An arginine sits on a strand in the middle of our site, offering both a positive charge and a long flank to lie against. To one side is a hydrophobic patch, and elsewhere are a glutamate-bearing helix and a polar loop. The target is the peptidase C39 domain of LcnC, the lactococcin-A transport/processing ATP-binding protein of Lactococcus lactis subsp. lactis, and our binder is an antibody Fv. All the structures and outcomes we discuss are computed, not measured.

The target sequence: QVDEMDCGCAALSMILKSYGTEKSLASLRLLAGTTIEGTSALGIKKAAEILEFSVQALRTDASLFEMKNAPYPFIAHVIKDQKYPHYYVITGANKNSVFIADPDPTIKMTKLSKEAFLSEWTGISLFL

The starting antibody: VH: EVTLKESGPALVKPTQTLTLTCTFSGFSEPFSVIGAGWIRQPPGKALEWLANIFYKDKKRYNPSLKNRLTISKDTSKNQVVLTMTNMDPVDTATYYCARLRPPTILVWGQGTMVTVSS VL: DIQMTQSPSSLSASVGDRVTITCLASEDIKNLLAWYQQKPGKAPKLLIYAADFLESGVPSRFSGSGSGTDYTLTISSLQPEDFATYYCQQSVDGTFTFGGGTKVEIK

In silico complex, binder last:
Amino acid sequence: QVDEMDCGCAALSMILKSYGTEKSLASLRLLAGTTIEGTSALGIKKAAEILEFSVQALRTDASLFEMKNAPYPFIAHVIKDQKYPHYYVITGANKNSVFIADPDPTIKMTKLSKEAFLSEWTGISLFL
Amino acid sequence: EVTLKESGPALVKPTQTLTLTCTFSGFSEPFSVIGAGWIRQPPGKALEWLANIFYKDKKRYNPSLKNRLTISKDTSKNQVVLTMTNMDPVDTATYYCARLRPPTILVWGQGTMVTVSS
Amino acid sequence: DIQMTQSPSSLSASVGDRVTITCLASEDIKNLLAWYQQKPGKAPKLLIYAADFLESGVPSRFSGSGSGTDYTLTISSLQPEDFATYYCQQSVDGTFTFGGGTKVEIK
Repeated sequence: QVDEMDCGCAALSMILKSYGTEKSLASLRLLAGTTIEGTSALGIKKAAEILEFSVQALRTDASLFEMKNAPYPFIAHVIKDQKYPHYYVITGANKNSVFIADPDPTIKMTKLSKEAFLSEWTGISLFL
Repeated sequence: EVTLKESGPALVKPTQTLTLTCTFSGFSEPFSVIGAGWIRQPPGKALEWLANIFYKDKKRYNPSLKNRLTISKDTSKNQVVLTMTNMDPVDTATYYCARLRPPTILVWGQGTMVTVSS
Repeated sequence: DIQMTQSPSSLSASVGDRVTITCLASEDIKNLLAWYQQKPGKAPKLLIYAADFLESGVPSRFSGSGSGTDYTLTISSLQPEDFATYYCQQSVDGTFTFGGGTKVEIK
């Protein structure tokens, strides 16, 4: 994983790769306006739009996980442990769990209890 | 639609302990995951944060007041309770209950005015 | 603990003016910054969270910007209903600090 400031761009890179688009993290940082303080959700949206993706940045709630055709994968903005901002790629959910891919490749966690996720989730989500 | 109802005394004497209760309704998430907090505002003055309680009973307090504050959550009653000891006339304020969605206050209660005087 | 310095403390402006309010944090708050509007006699209302994300239902004339320690709320064309006091709030580590507030008065 790149440093903490790049987790949004790393999450975007993961989703772009699933659609067959490969861009370096340096390129994504430039497009998103990444600074030493991090990357905003609107910056990530702008980067994806420059790369010709249609992107919606929305504040969503738990009802998203009740949808029959929920729009996986998507990027979720969270505050881990109420301490630091982070982005997850959300790949699915079941009754009790949310399935994640963390942009930090050293983190092996692939799921989080739904309660833990909801407690950390800002609601900001990016849908490509 | 989440609603918050503050309850507690309108008048408190100096040195007494204030207890305020906030009752939550209309929420769709389990109450256990709902973050809650308390903020006060003296008449004509700025907002001052008091305390937050998060998932798994994680608590945060305003450092200047932490010796006087206790926040707790009663999941059986869908309530969040604040106690503040040793009240003083400078603590006269409107006290707001808050429903949090990190990193913000998503819903504010209407507030309850607490006057501290003899 | 993190200090928030909000300026100006008050301002007067005409309908249609561009209004800018700033908050300076004593240390990097990692875009964990919200803006609230409070009208007399009412509880505050969330306008902007995560520094630049507009809350649902808030008019597009409101915008937030900034990073690190320096943050700005902008009202691009002031309307009569924007008469209010505005507060910034940081939320690092689950603790909150509010700015001192900015009272916006319509000329």

Numbering runs sequentially along each chain, without an antibody scheme. Antibody residues are labelled heavy-chain or light-chain; all others are the target's.

Our arginine is Arg59. Initially it forms a salt bridge with light-chain Glu55 and also lies against heavy-chain Arg101. Light-chain Phe53 covers the hydrophobic patch, heavy-chain Tyr55 meets Glu115 on the helix, and CDR-L3 pairs with the backbone of Gln82 in the loop. This design is our first incumbent, the running best against which mutations are judged.

Round one combines heavy-chain V33A and P103T with light-chain K30R. Predicted affinity is essentially unchanged. The new arginine gains a salt bridge to Glu4, and the threonine contacts Ile79 where proline met Thr122. Hydrogen bonds to Glu115 and Arg59 disappear, perhaps cancelling the gains. We keep the starting design.

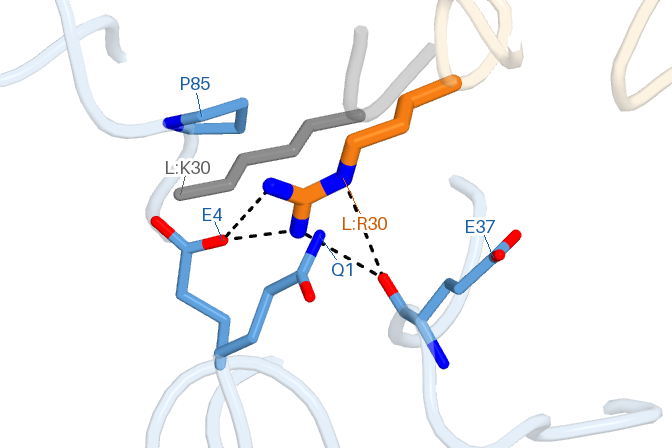
Light-chain K30R, with the old side chain gray, the new one orange, and target Gln1, Glu4, Glu37 and Pro85 blue. Throughout, dashed lines are the polar contacts of just the one model drawn; some don't hold up in repeat predictions, and the text doesn't count them.

Round two tries heavy-chain P30R, Y55F and P102Q, and predicted affinity decreases slightly. Phenylalanine preserves the helix packing but lacks the hydroxyl that bonded to Glu115. The arginine now pairs with Glu115, and the glutamine hydrogen-bonds to Gln82 and the Ser119 backbone. Despite these extra polar contacts, the incumbent stays.

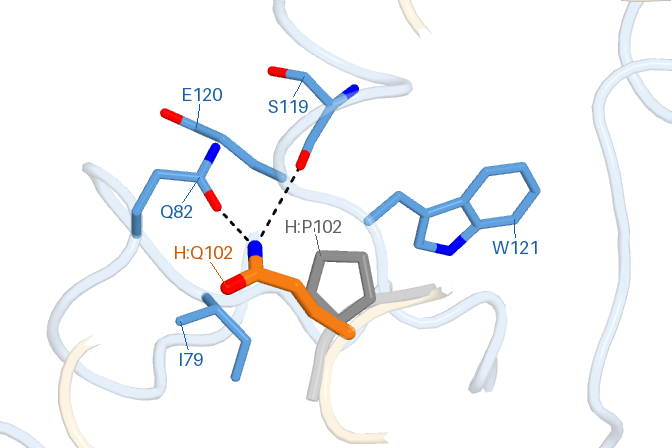
Heavy-chain P102Q near target Ile79, Gln82 and Ser119.

With light-chain V92Y in round three, predicted affinity increases. Valine had no consistent partner, whereas tyrosine reaches from CDR-L3 to lie against Lys83. Light-chain Asp93 also gains contact with Lys83, and light-chain Leu32 with Ile79. An aromatic ring suits lysine's long hydrocarbon stem, and it plausibly fills out this edge of the interface. We carry it forward.

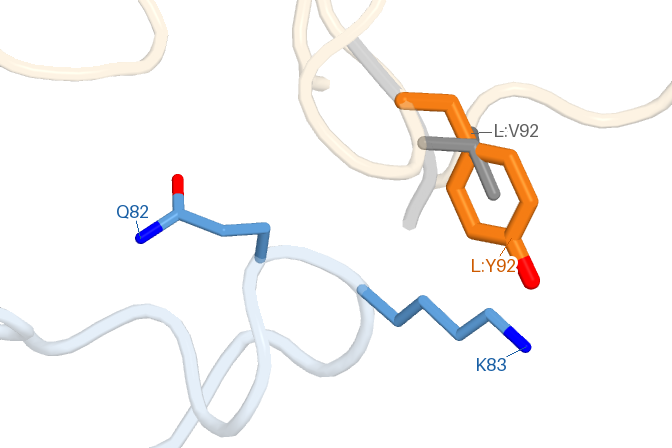
Light-chain V92Y beside target Gln82 and Lys83.

Round four is heavy-chain Y55H, in CDR-H2. Predicted affinity decreases. Histidine still hydrogen-bonds to Glu115 and adds a bond to Ser119, but gives up Ala116. Nearby, heavy-chain Ser32 loses Glu115 and heavy-chain Val33 loses Leu118. The smaller ring seems to seat the helix less well, so tyrosine stays.

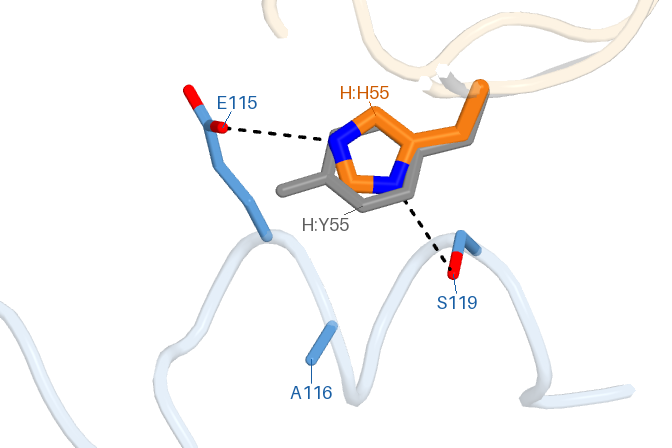
Heavy-chain Y55H with target Glu115, Ala116 and Ser119.

In round five, heavy-chain P102G joins light-chain E55D and Y92L, and predicted affinity holds about level. Glycine gives up proline's contact with Gln82, leucine only grazes Lys83, and aspartate preserves the Arg59 salt bridge. New contacts between CDR-H1 and Asp61 may compensate for the lost packing. Nothing is adopted.

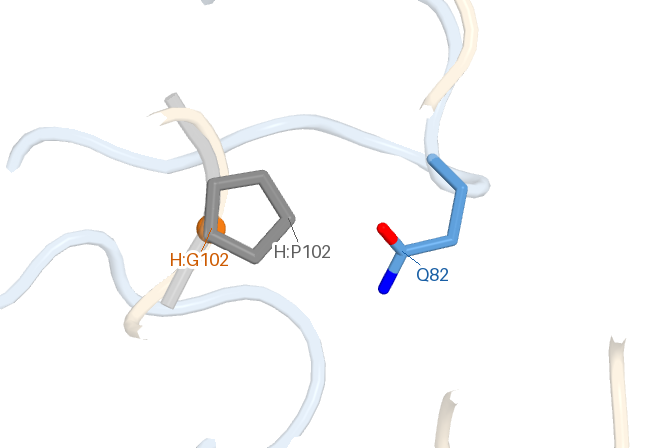
Heavy-chain P102G and target Gln82.

Round six brings heavy-chain S28P, R101L and P103T. Predicted affinity increases greatly. In CDR-H3, the old arginine bonded to the Thr60 backbone and rested on Thr122 and Gly123; leucine merely brushes Arg59, Trp121 and Thr122. Why might less contact help? One possibility is that it removes a positive charge from the neighbourhood of Arg59. But the new proline also settles against Asp61, the threonine reaches Ile79, and heavy-chain Glu29 bonds to the Ala62 backbone, so we cannot credit any one mutation. All three enter the incumbent.

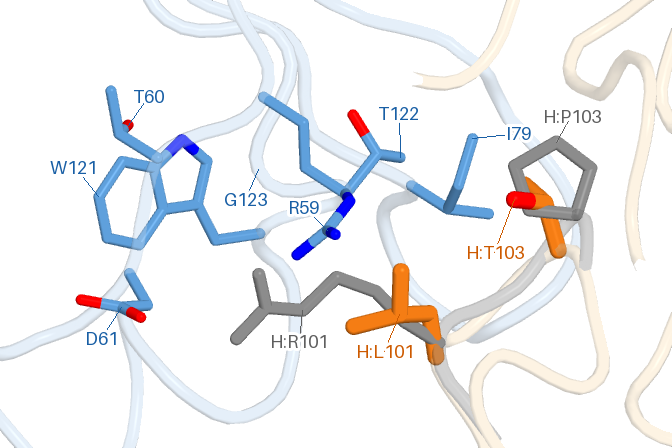
Heavy-chain R101L and P103T among target Arg59, Thr60, Ile79 and Thr122.

For round seven, take heavy-chain V33A with light-chain K30R and E55D. There is little change in predicted affinity. Alanine keeps Glu115 but loses Leu118, arginine adds Tyr84 to its Pro85 contact, and aspartate still pairs with Arg59. It looks like an even trade, and the incumbent stands.

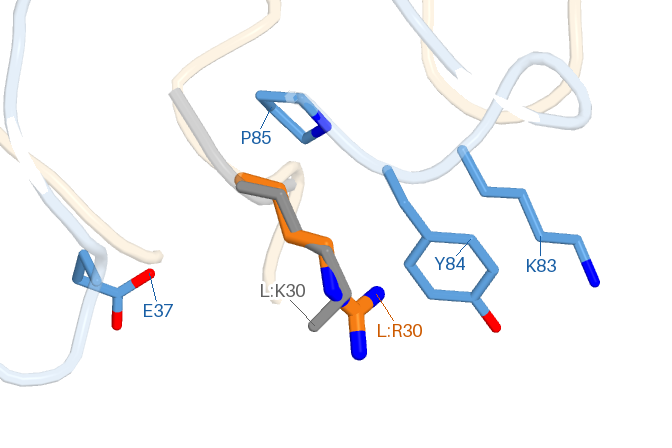
Light-chain K30R near target Lys83, Tyr84 and Pro85.

Round eight makes one mutation, light-chain L32V, and predicted affinity decreases sharply. This CDR-L1 leucine lay against Ile79 and Lys83. Shorter, beta-branched valine may be unable to span them, although the variant has no reliable modelled pose in which to check. We retain leucine.

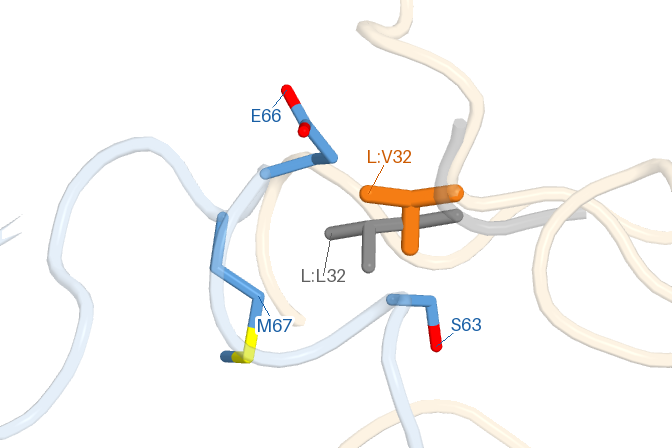
Light-chain L32V, with the old binder laid onto the new pose, near target Ser63, Glu66 and Met67.

Round nine tests heavy-chain Y55K. A large decrease in predicted affinity follows, and the antibody's placement becomes uncertain. Lysine might seem a natural partner for Glu115, but tyrosine supplied both a hydrogen bond there and a broad surface against Glu115 and Ser119. Together with the histidine result, this suggests that the large ring matters. The mutation is dropped.

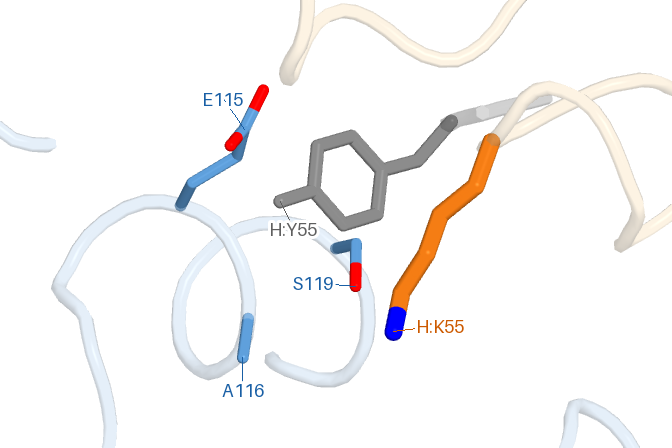
Heavy-chain Y55K with target Glu115, Ala116 and Ser119.

In round ten, heavy-chain P28I accompanies light-chain F53Y and E55V. Predicted affinity decreases steeply, leaving no trustworthy pose. The old residues touched Asp61, covered Ala57, Leu58 and Ile124, and paired with Arg59, respectively. Removing the salt bridge or bringing a hydroxyl onto the hydrophobic patch could each hurt, but we cannot separate the three mutations. None is kept.

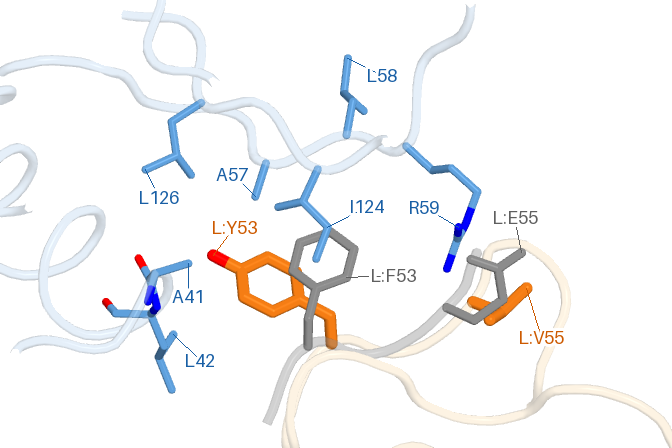
Light-chain F53Y and E55V near target Ala57, Leu58, Arg59 and Ile124.

Round eleven takes light-chain K30R alone, and predicted affinity decreases greatly. Arginine keeps Pro85 and adds Gln1, while across the interface CDR-H1 loses contacts with Asp61, Ala62 and Glu115. Some of those also vanish harmlessly in round seven, so the contacts do not fully explain this result. The incumbent remains.

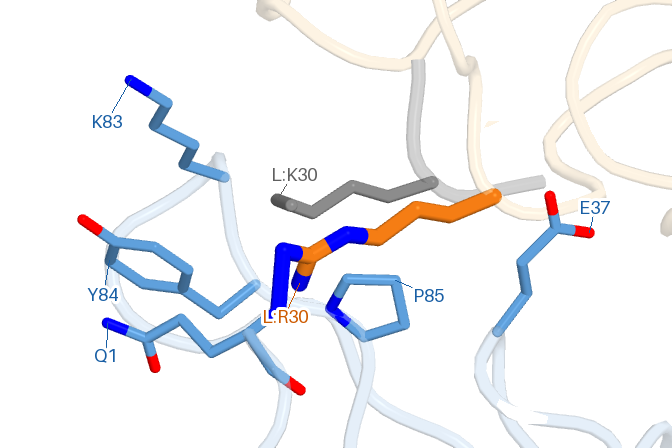
Light-chain K30R among target Gln1, Glu37, Tyr84 and Pro85.

Round twelve puts heavy-chain F54G with light-chain K30R and Y92L. Predicted affinity stays about the same. Glycine abandons phenylalanine's contact with Gln82, but leucine maintains packing against Lys83, arginine adds Tyr84, and heavy-chain Pro28 gains Ala62 and Ser63. Both rings appear dispensable in this combination, though the incumbent keeps its place.

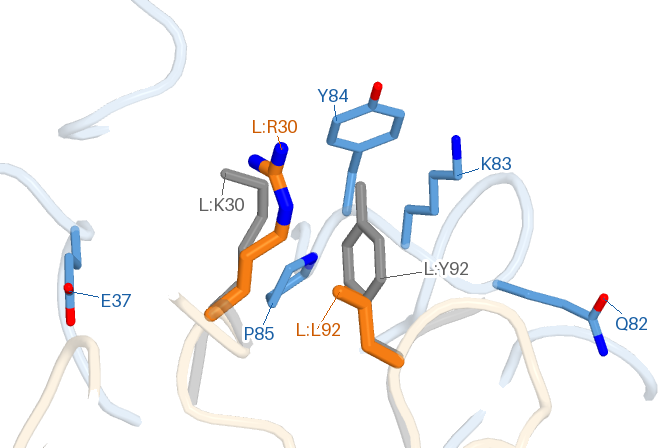
Light-chain K30R and Y92L beside target Gln82, Lys83, Tyr84 and Pro85.

Round thirteen combines heavy-chain P102A with light-chain K30R and E55D, giving a slight increase in predicted affinity. Proline touched Ile79, Glu120 and Trp121; alanine rests on Thr122 instead. Heavy-chain Leu101 closes onto Arg59 and Thr122, and heavy-chain Thr103 moves from Ile79 to Gln82. The light-chain replacements preserve their contacts with Pro85 and Arg59. Removing proline may let CDR-H3 settle better, but that is not tested alone. We adopt all three.

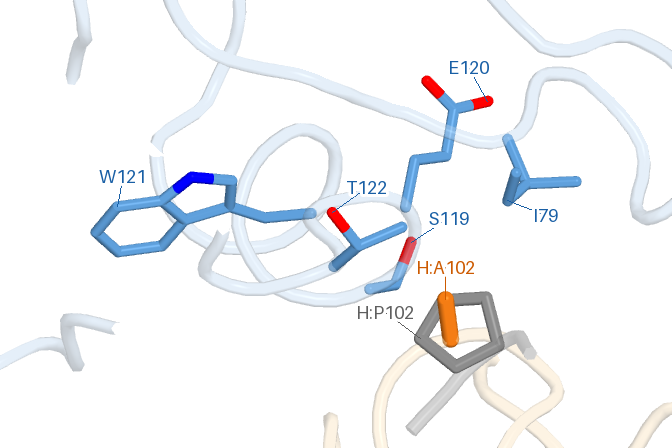
Heavy-chain P102A near target Ile79, Glu120, Trp121 and Thr122.

Round fourteen introduces heavy-chain L106D. Predicted affinity hardly moves. Aspartate keeps leucine's contact with Arg59 and adds a salt bridge, but heavy-chain Arg99 now sits close to that same positive charge. Repulsion, along with the cost of stripping water from a carboxylate, may absorb the benefit. Leucine stays.

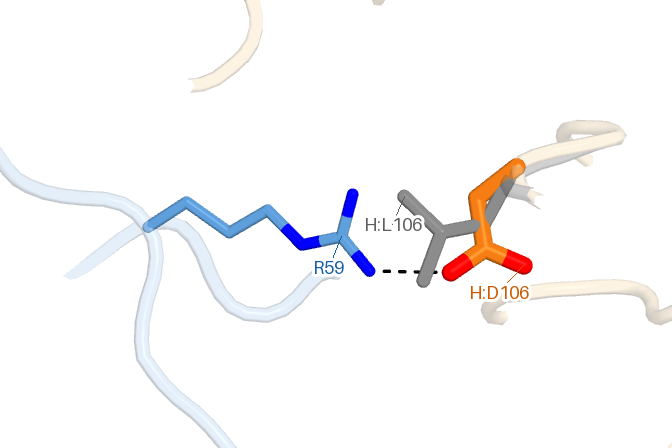
Heavy-chain L106D and target Arg59.

The best design overall is therefore the incumbent from round thirteen, with predicted affinity far above the start. It carries heavy-chain S28P, R101L, P102A and P103T, and light-chain K30R, E55D and V92Y.

Its sequence: VH: EVTLKESGPALVKPTQTLTLTCTFSGFPEPFSVIGAGWIRQPPGKALEWLANIFYKDKKRYNPSLKNRLTISKDTSKNQVVLTMTNMDPVDTATYYCARLLATTILVWGQGTMVTVSS VL: DIQMTQSPSSLSASVGDRVTITCLASEDIRNLLAWYQQKPGKAPKLLIYAADFLDSGVPSRFSGSGSGTDYTLTISSLQPEDFATYYCQQSYDGTFTFGGGTKVEIK

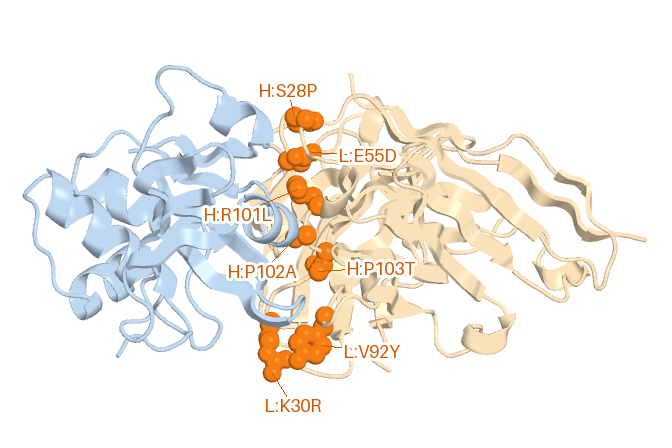
The whole final complex, with the target pale blue, the binder pale orange, and side chains that differ from the start as orange spheres.

So what does this target want? Around Arg59, the predictions favor an acid at light-chain 55, either glutamate or aspartate, and uncharged packing from CDR-H3; another acid at heavy-chain 106 adds nothing evident. They favor heavy-chain Pro28, Leu101, Ala102 and Thr103, though only as tested in groups. On the Glu115 helix they prefer tyrosine at heavy-chain 55. Against Ile79 and Lys83 they prefer leucine's reach at light-chain 32, helped by a large side chain such as tyrosine at light-chain 92, while light-chain Phe53 covers the hydrophobic patch.

The predictions argue against shortening light-chain Leu32, putting histidine or lysine at heavy-chain 55, or combining heavy-chain P28I with light-chain F53Y and E55V. Light-chain K30R is tolerated only in company. Throughout, they tend to favor well-fitted packing over simply adding hydrogen bonds and salt bridges.